Client: The target is APE_1087b, an archaeal DNA-binding protein, or possibly one domain of it.

Its sequence: MSYEYDDELEEIRRRKMLELQRRLEEERRREEEQARLRAQKDAILRRLLTSKARERLANLRLVRPEIAEAAENAVIQLVQTGRITPPVDDDTLVQILLELDRSTRRDFEIRIKRK

My starting nanobody: QVQLQESGGGLVQAGGSLRLSCTVSGRTSGIYAMGWFRQAAGKGREFVAAMALLFESTYHTDSVKGRFTISKDSAKNTMYLQMNSLKPEDTAVYYCAHGRSVGGILEPSGYDNWGQGTQVTVSS

The two are predicted to dock like this:
């Protein structure tokens, strides 16, 4: 049995190329949607935070993007529910960050392991 | 300045309940933590329960979980500690405290303002 079906191999390659093109286009669309959502959130946060608080969040985004996003969402929620009043200053942002960090740390498990 | 006043302590039999109140007066801006601590005779102050005020997360020491509940009434500037199923081991002076940071919410050193304390005595 020889390679009598080189046409079949070419069809497999064609289908893989089409699949790759679809995946690349899907990734581009996801990136564009994420950029749009980020711009909307930035516009909201610019109105809610002092310049110093925005600077802290920008620096935090570079090293802990998951915590920065949680803090951004928390600021929006706390203002929407009336728990804090804009503009949110840096001191208030620090307390938000500390409370978020405590909820993600295992301080309780550390204390339990202590005899 | 912030002033704290506890009330609701007293003598109770084991298995009984008490509700402690902590009323705050004065300037309250910049307060992010509220806590209850207790001090038995001859011992240091130990953590009982606390609330981180922005998200209202609550914390309890293991020996009181399921028995004590911390809550607040923001309209009255009052924090509560509901104490159920009391044991003689719960006998202590109970203090309320407010702190400017949640960074030490489980430790006495994390709190800036303290009440005078209220005695809770649980008889066997």
């Amino acid at each position: 049995m020889s390679y009598e079906y080189d046409d079949e191999l070419e069809e497999i390659r064609r289908r893989k190329m089409l699949e790759l093109q679809r995946r690349l286009e899907e990734e581009r669309r996801r990136e564009e949607e994420q950029a749009r959502l980020r711009a909307q959130k930035d516009a909201i946060l610019r109105r809610l935070l002092t310049s110093k608080a925005r600077e802290r969040l920008a620096n935090l985004r570079l090293v802990r993007p998951e915590i920065a996003e949680a803090a951004e969402n928390a600021v929006i929620q706390l203002v929407q529910t009336g728990r804090i009043t804009p503009p949110v200053d840096d001191d208030t942002l620090v307390q938000i960050l500390l409370e978020l960090d405590r909820s993600t740390r295992r301080d309780f498990e550390i204390r339990i392991k202590r005899k | 300045q912030v002033q704290l006043q506890e009330s609701g302590g007293g003598l109770v039999q084991a298995g009984g309940s008490l509700r402690l109140s902590c009323t705050v007066s004065g300037r309250t801006s910049g307060i992010y933590a509220m806590g209850w601590f207790r001090q038995a005779a001859g011992k240091g102050r130990e953590f009982v329960a606390a609330m981180a005020l922005l998200f209202e997360s609550t914390y309890h020491t293991d020996s009181v979980k399921g028995r004590f509940t911390i809550s607040k009434d923001s309209a009255k500037n009052t924090m509560y500690l509901q104490m159920n199923s009391l044991k003689p081991e719960d006998t202590a002076v109970y203090y309320c405290a407010h702190g400017r940071s949640v960074g030490g919410i489980l430790e006495p050193s994390g709190y800036d303002n303290w009440g005078q304390g209220t005695q809770v005595t649980v008889s066997s």

What is the site like?

Consultant: It spans helices and loops, mixing hydrophobic target residues such as Leu78, Ile96 and Leu100 with charged ones such as Arg83, Glu99 and Arg102. Numbering is sequential along each chain, without an antibody scheme. All structures and outcomes here are computed estimates, not measurements.

Client: What does L106E in the binder's CDR3 do?

Consultant: It is predicted to improve binding. Leu106 only grazes target Arg102, whereas glutamate forms a salt bridge with it, the likely source of the gain. This becomes the incumbent, the design to beat.

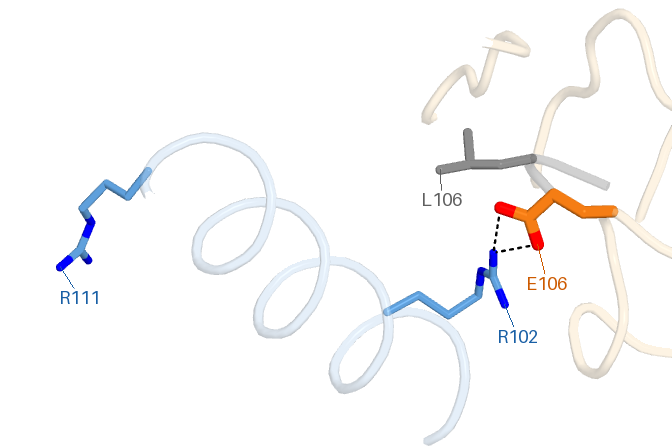
L106E beside target Arg102 and Arg111, with the old side chain gray, the new one orange and target residues blue. Dashes in these pictures mark polar contacts in a single prediction; a bond that most other predictions lack is treated as absent in the text.

Client: What about L54Y/F55K in CDR2?

Consultant: The pair is far less likely to bind, by the model, and the incumbent stays. Binder Leu54 rests against target Gln95 and Ile96, and Phe55 against target Ala74, Leu78, Glu99 and Leu100. The variant has no reliable pose. Extra bulk or a charge in this largely hydrophobic patch could be responsible.

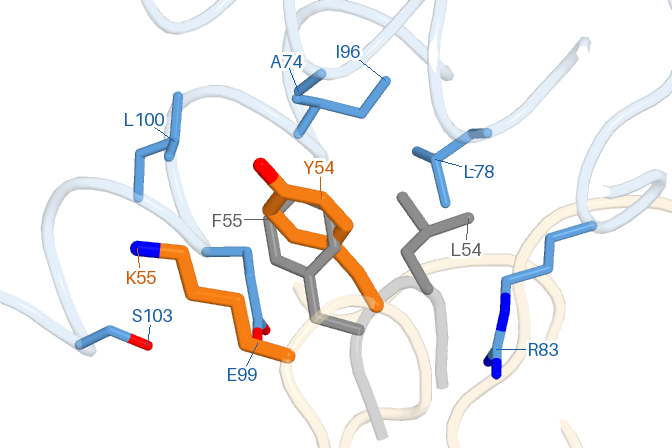
L54Y/F55K among target Leu78, Arg83, Ile96, Glu99 and Leu100.

Client: And L54V?

Consultant: Predicted binding is essentially unchanged, so Leu54 stays. Valine keeps the contact with target Ile96 and trades Gln95 for Leu78, while the backbone hydrogen bond to target Arg83 passes to binder Phe55. The smaller side chain seems tolerated.

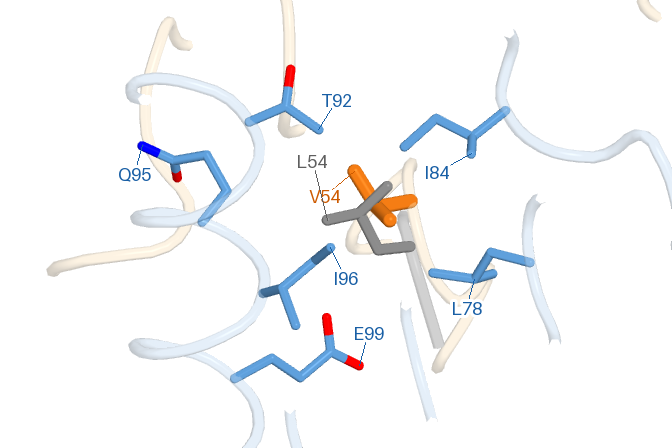
L54V near target Leu78, Gln95 and Ile96.

Client: How does V102D in CDR3 fare?

Consultant: It is predicted to impair binding and is dropped. Binder Val102 lies against target Leu98, Glu99 and Arg102, its backbone hydrogen-bonded to target Gln95. No trustworthy pose emerges with aspartate, whose charge plausibly sits badly beside a leucine and a glutamate.

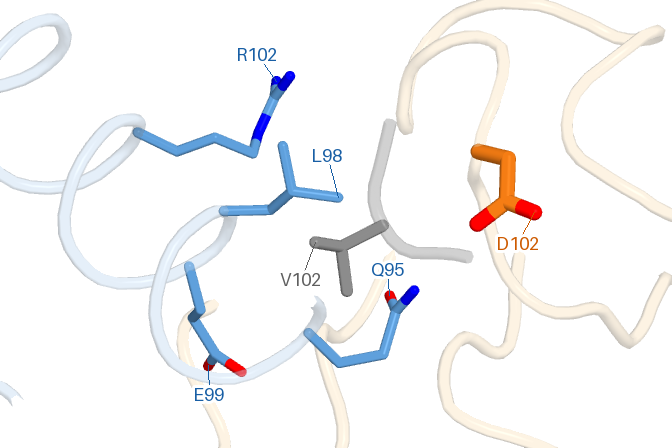
V102D overlaid on the earlier pose, with target Gln95, Leu98, Glu99 and Arg102.

Client: What happens with E56A in CDR2?

Consultant: The predicted effect is neutral, and the incumbent stands. In this design binder Glu56 simply leans on target Arg83, and alanine hardly reaches it. That contact apparently contributes little here.

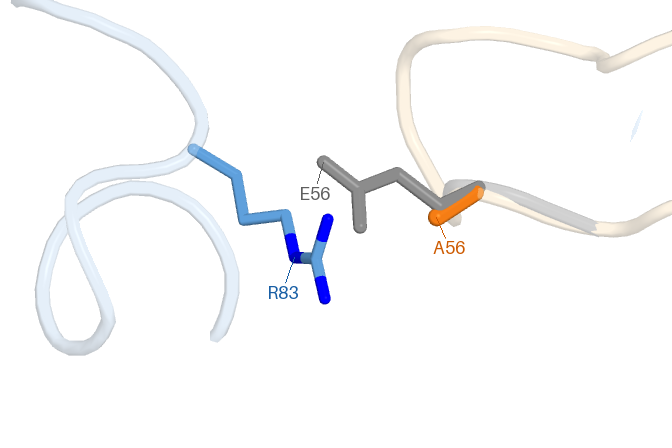
E56A beside target Arg83, with the old binder overlaid on the new pose.

Client: And S57Y/Y59Q, also in CDR2?

Consultant: They are predicted to destabilize the complex severely, so neither is kept. Binder Ser57 hydrogen-bonds to target Glu99, and Tyr59 lies against target Arg102. The variant cannot be placed with confidence. Crowding at 57 or losing the ring at 59 might explain it.

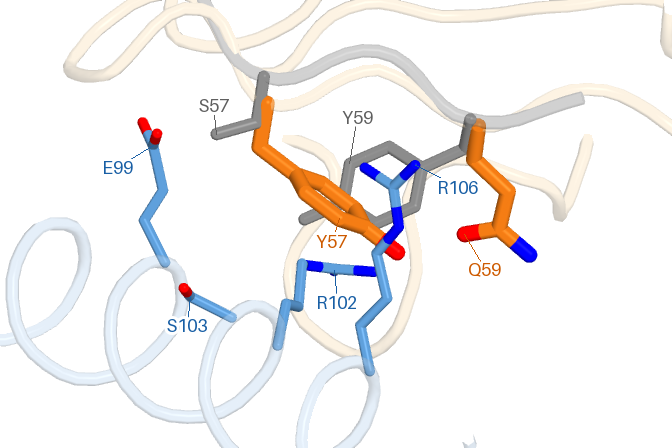
S57Y/Y59Q near target Glu99, Arg102, Ser103 and Arg106.

Client: What does Y59D/S101Q give across CDR2 and CDR3?

Consultant: The predicted effect is negative, and the pair is set aside. Binder Asp59 replaces the tyrosine's packing on target Arg102 with a salt bridge, but Gln101 loses the serine's hydrogen bond to target Gln95. Either substitution could be at fault; a new salt bridge evidently guarantees nothing.

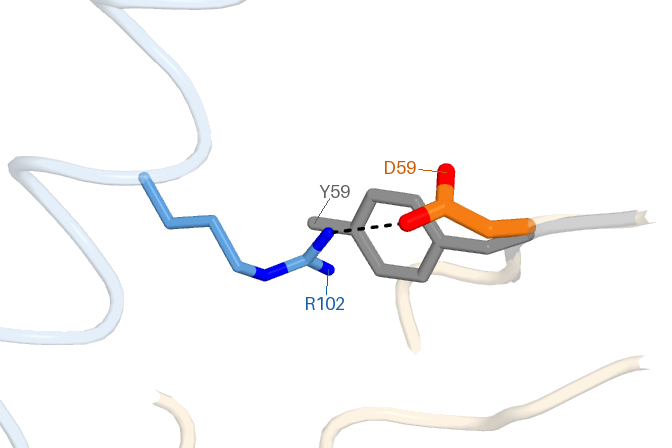
Y59D beside target Arg102, with the old binder overlaid on the new pose.

Client: How about F55L?

Consultant: This one is predicted to boost binding and joins Glu106 in the incumbent. Leucine gives up target Ala74 but still nestles against Leu78, Glu99 and Leu100. Binder Glu56 and Ser57 gain backbone hydrogen bonds to target Glu99, and binder Leu53 gains one to target Arg83. The smaller hydrophobic side chain may let CDR2 settle closer.

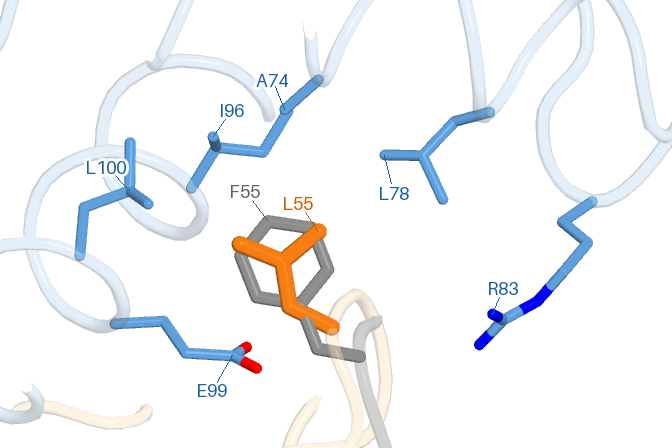
F55L among target Ala74, Leu78, Glu99 and Leu100.

Client: What comes of A52I/L54M in CDR2?

Consultant: Predicted binding is sharply diminished, leaving the incumbent in place. Binder Ala52 sits against target Glu99, and Leu54 against target Ile96. With no dependable pose for the variant, I can only suggest that bulkier or longer side chains fit poorly there.

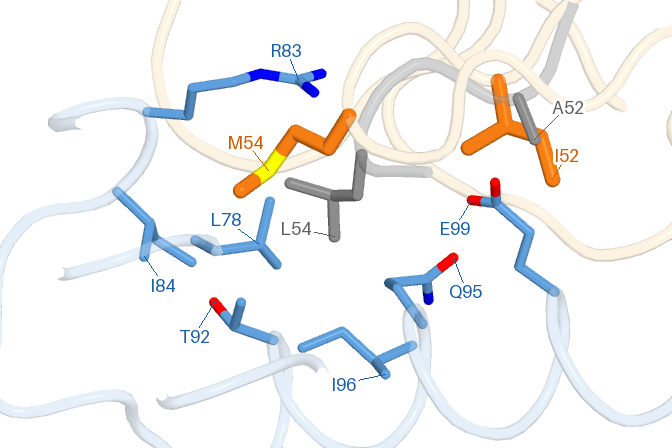
A52I/L54M overlaid on the earlier pose, near target Arg83, Ile96 and Glu99.

Client: And L54V/E106L?

Consultant: Together they are predicted to stabilize the complex, and both enter the incumbent. Binder Val54 keeps its contact with target Ile96 and backbone bond to Arg83, adding packing on Thr92 and a backbone bond to Glu99. Restoring binder Leu106 exchanges the salt bridge to target Arg102 for contact with target Thr104. That threonine also gains packing from binder Tyr59 and a backbone-to-backbone bond with binder Gly104, while binder Ser101 reaches target Glu109.

Valine alone was neutral earlier and glutamate was favored, so their value seems to depend on context, perhaps on Leu55. Neither substitution can take sole credit.

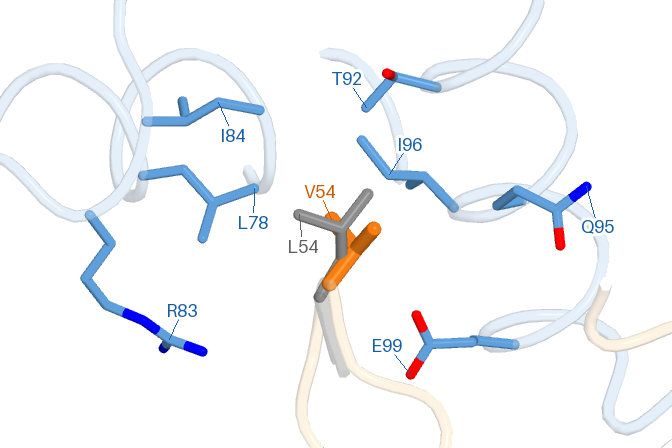
L54V among target Arg83, Thr92, Ile96 and Glu99.

Client: What does G30S in CDR1 do?

Consultant: By the model, it makes the nanobody much less likely to bind, so glycine stays. Neither residue steadily touches the target, yet binder Tyr59 loses target Thr104, and binder Ser101 loses its bonds to target Gln95 and Glu109. Local contacts cannot explain this; glycine may permit a loop shape that serine disfavors.

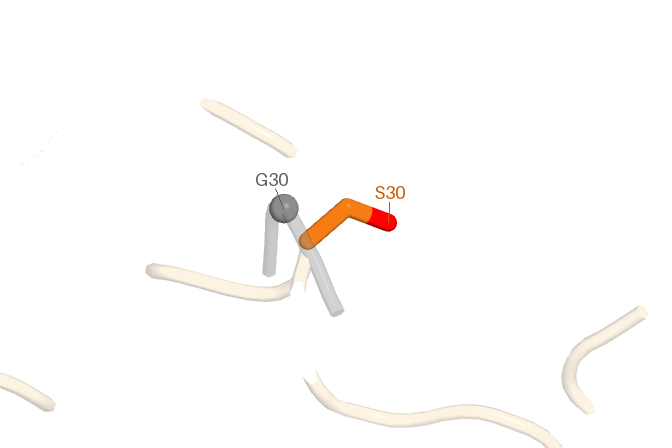
G30S with the old binder overlaid on the new pose and no target residue near enough to draw.

Client: What about S101L?

Consultant: The predicted effect is strongly negative, and it is discarded. Binder Ser101 hydrogen-bonds to target Gln95 and Glu109, which leucine's side chain cannot do, and the variant's pose is uncertain. Together with the earlier glutamine variant, this suggests a small hydroxyl suits the position.

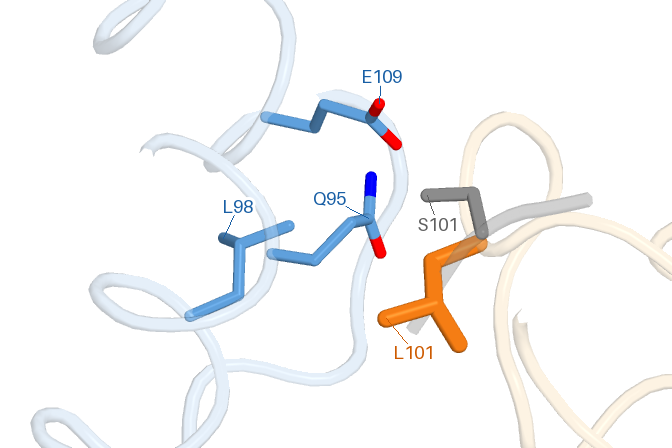
S101L overlaid on the earlier pose, with target Gln95, Leu98 and Glu109.

Client: And L53K in CDR2?

Consultant: It is predicted to impair binding greatly, so Leu53 remains. Both side chains merely brush target Glu99, and lysine forms no salt bridge. The pose shifts, separating binder Tyr59 from target Thr104 and binder Ser101 from target Gln95 and Glu109. Leucine may support the loop's shape.

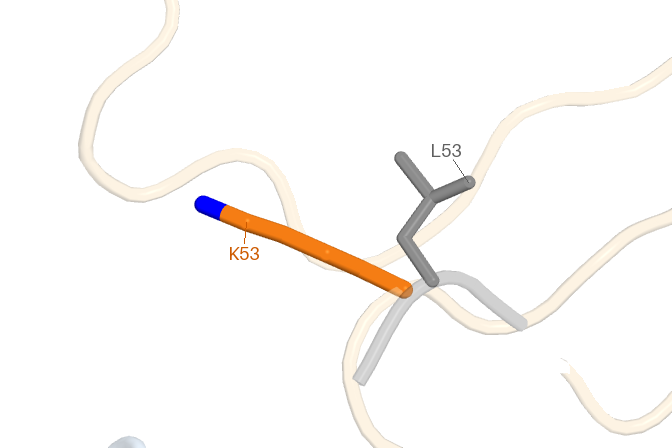
L53K, with no target residue near enough to draw.

Client: How does V54L/V102I compare?

Consultant: A large drop in binding is predicted, and both valines stay. Binder Leu54 trades target Thr92 and Ile96 for Gln95 and loses the backbone bond to Glu99. Binder Ile102 keeps the valine's contacts and adds target Glu99. The fit may now be too snug for an extra carbon, though at which position is unresolved.

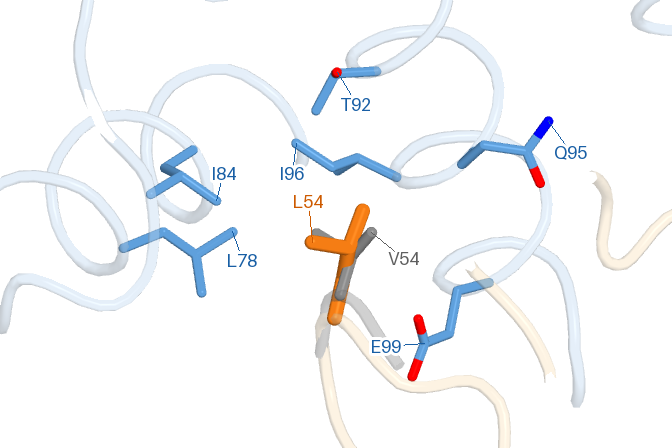
V54L near target Thr92, Gln95, Ile96 and Glu99.

Client: What about L53Y/R100K, in CDR2 and CDR3?

Consultant: The pair is predicted to destabilize the complex markedly and is not adopted. Binder Tyr53 loses the leucine's faint contact with target Glu99, while Lys100, like the arginine, only skims target Gln95. The pose moves, breaking bonds from binder Val54 to target Glu99 and binder Ser101 to target Gln95. An indirect effect on loop shape is plausible, from either substitution.

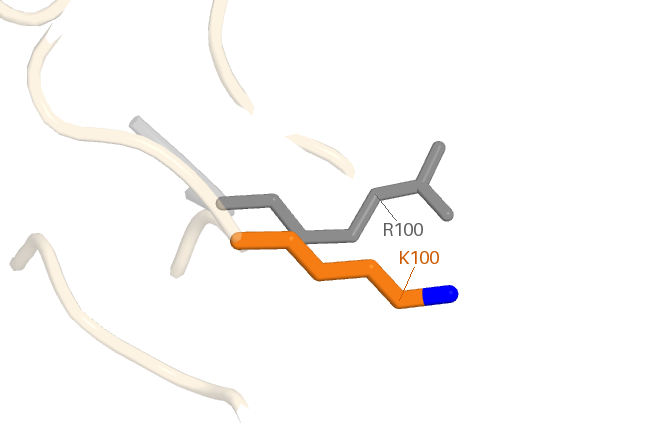
R100K with the old binder overlaid on the new pose and no target residue near enough to draw.

Client: And E56N?

Consultant: It is predicted to diminish binding greatly, so the incumbent holds. Binder Glu56 now has a salt bridge to target Arg83 and a backbone bond to target Glu99; asparagine scarcely contacts either. The Tyr59 and Ser101 contacts on the binder are lost too. Alanine was tolerated when that bridge was absent, so the charge may matter only in the present arrangement.

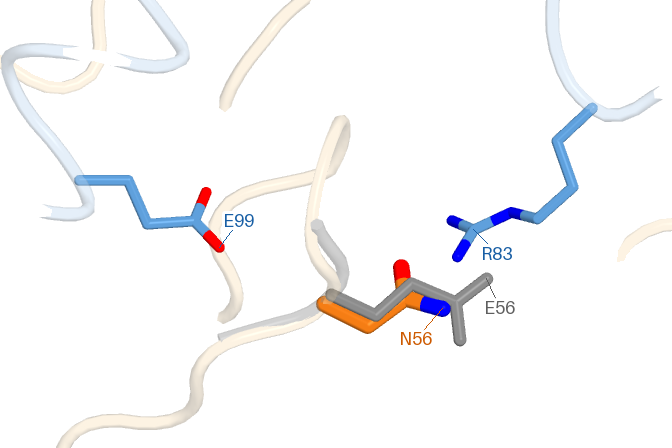
E56N beside target Arg83 and Glu99.

Client: Which design is best overall?

Consultant: The one carrying L54V/F55L, with position 106 back at leucine. By the model it is far more likely to bind than the start, and its interface is confidently predicted.

Its sequence: QVQLQESGGGLVQAGGSLRLSCTVSGRTSGIYAMGWFRQAAGKGREFVAAMALVLESTYHTDSVKGRFTISKDSAKNTMYLQMNSLKPEDTAVYYCAHGRSVGGILEPSGYDNWGQGTQVTVSS

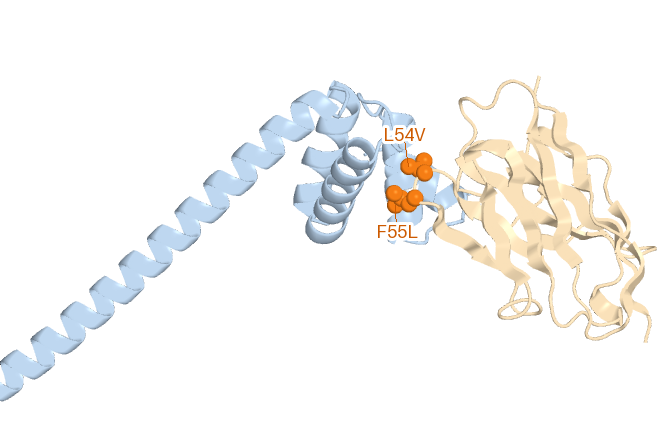
The whole final complex, with the target pale blue, the binder pale orange and side chains differing from the start as orange spheres.

Client: What does this target want from a binder?

Consultant: The predictions favor compact hydrophobic side chains in CDR2: Val54 against target Thr92 and Ile96, and Leu55 against target Leu78 and Leu100. Around them, the loop's backbone and Ser57 hydrogen-bond to target Glu99, while acidic Glu56 pairs with target Arg83.

In CDR3 they favor small, polar Ser101 between target Gln95 and Glu109, and nonpolar Val102 against target Leu98. Binder Tyr59, Ile105 and Leu106 gather around target Thr104, while binder Tyr32 hydrogen-bonds to target Thr92.

They disfavor charge at binder 102, leucine at 101 and, less certainly because the substitutions came in pairs, added bulk at 52, 54 or 57 and lysine at 55. They also favor keeping binder Gly30 and Leu53, which seem to matter despite having little or no contact with the target.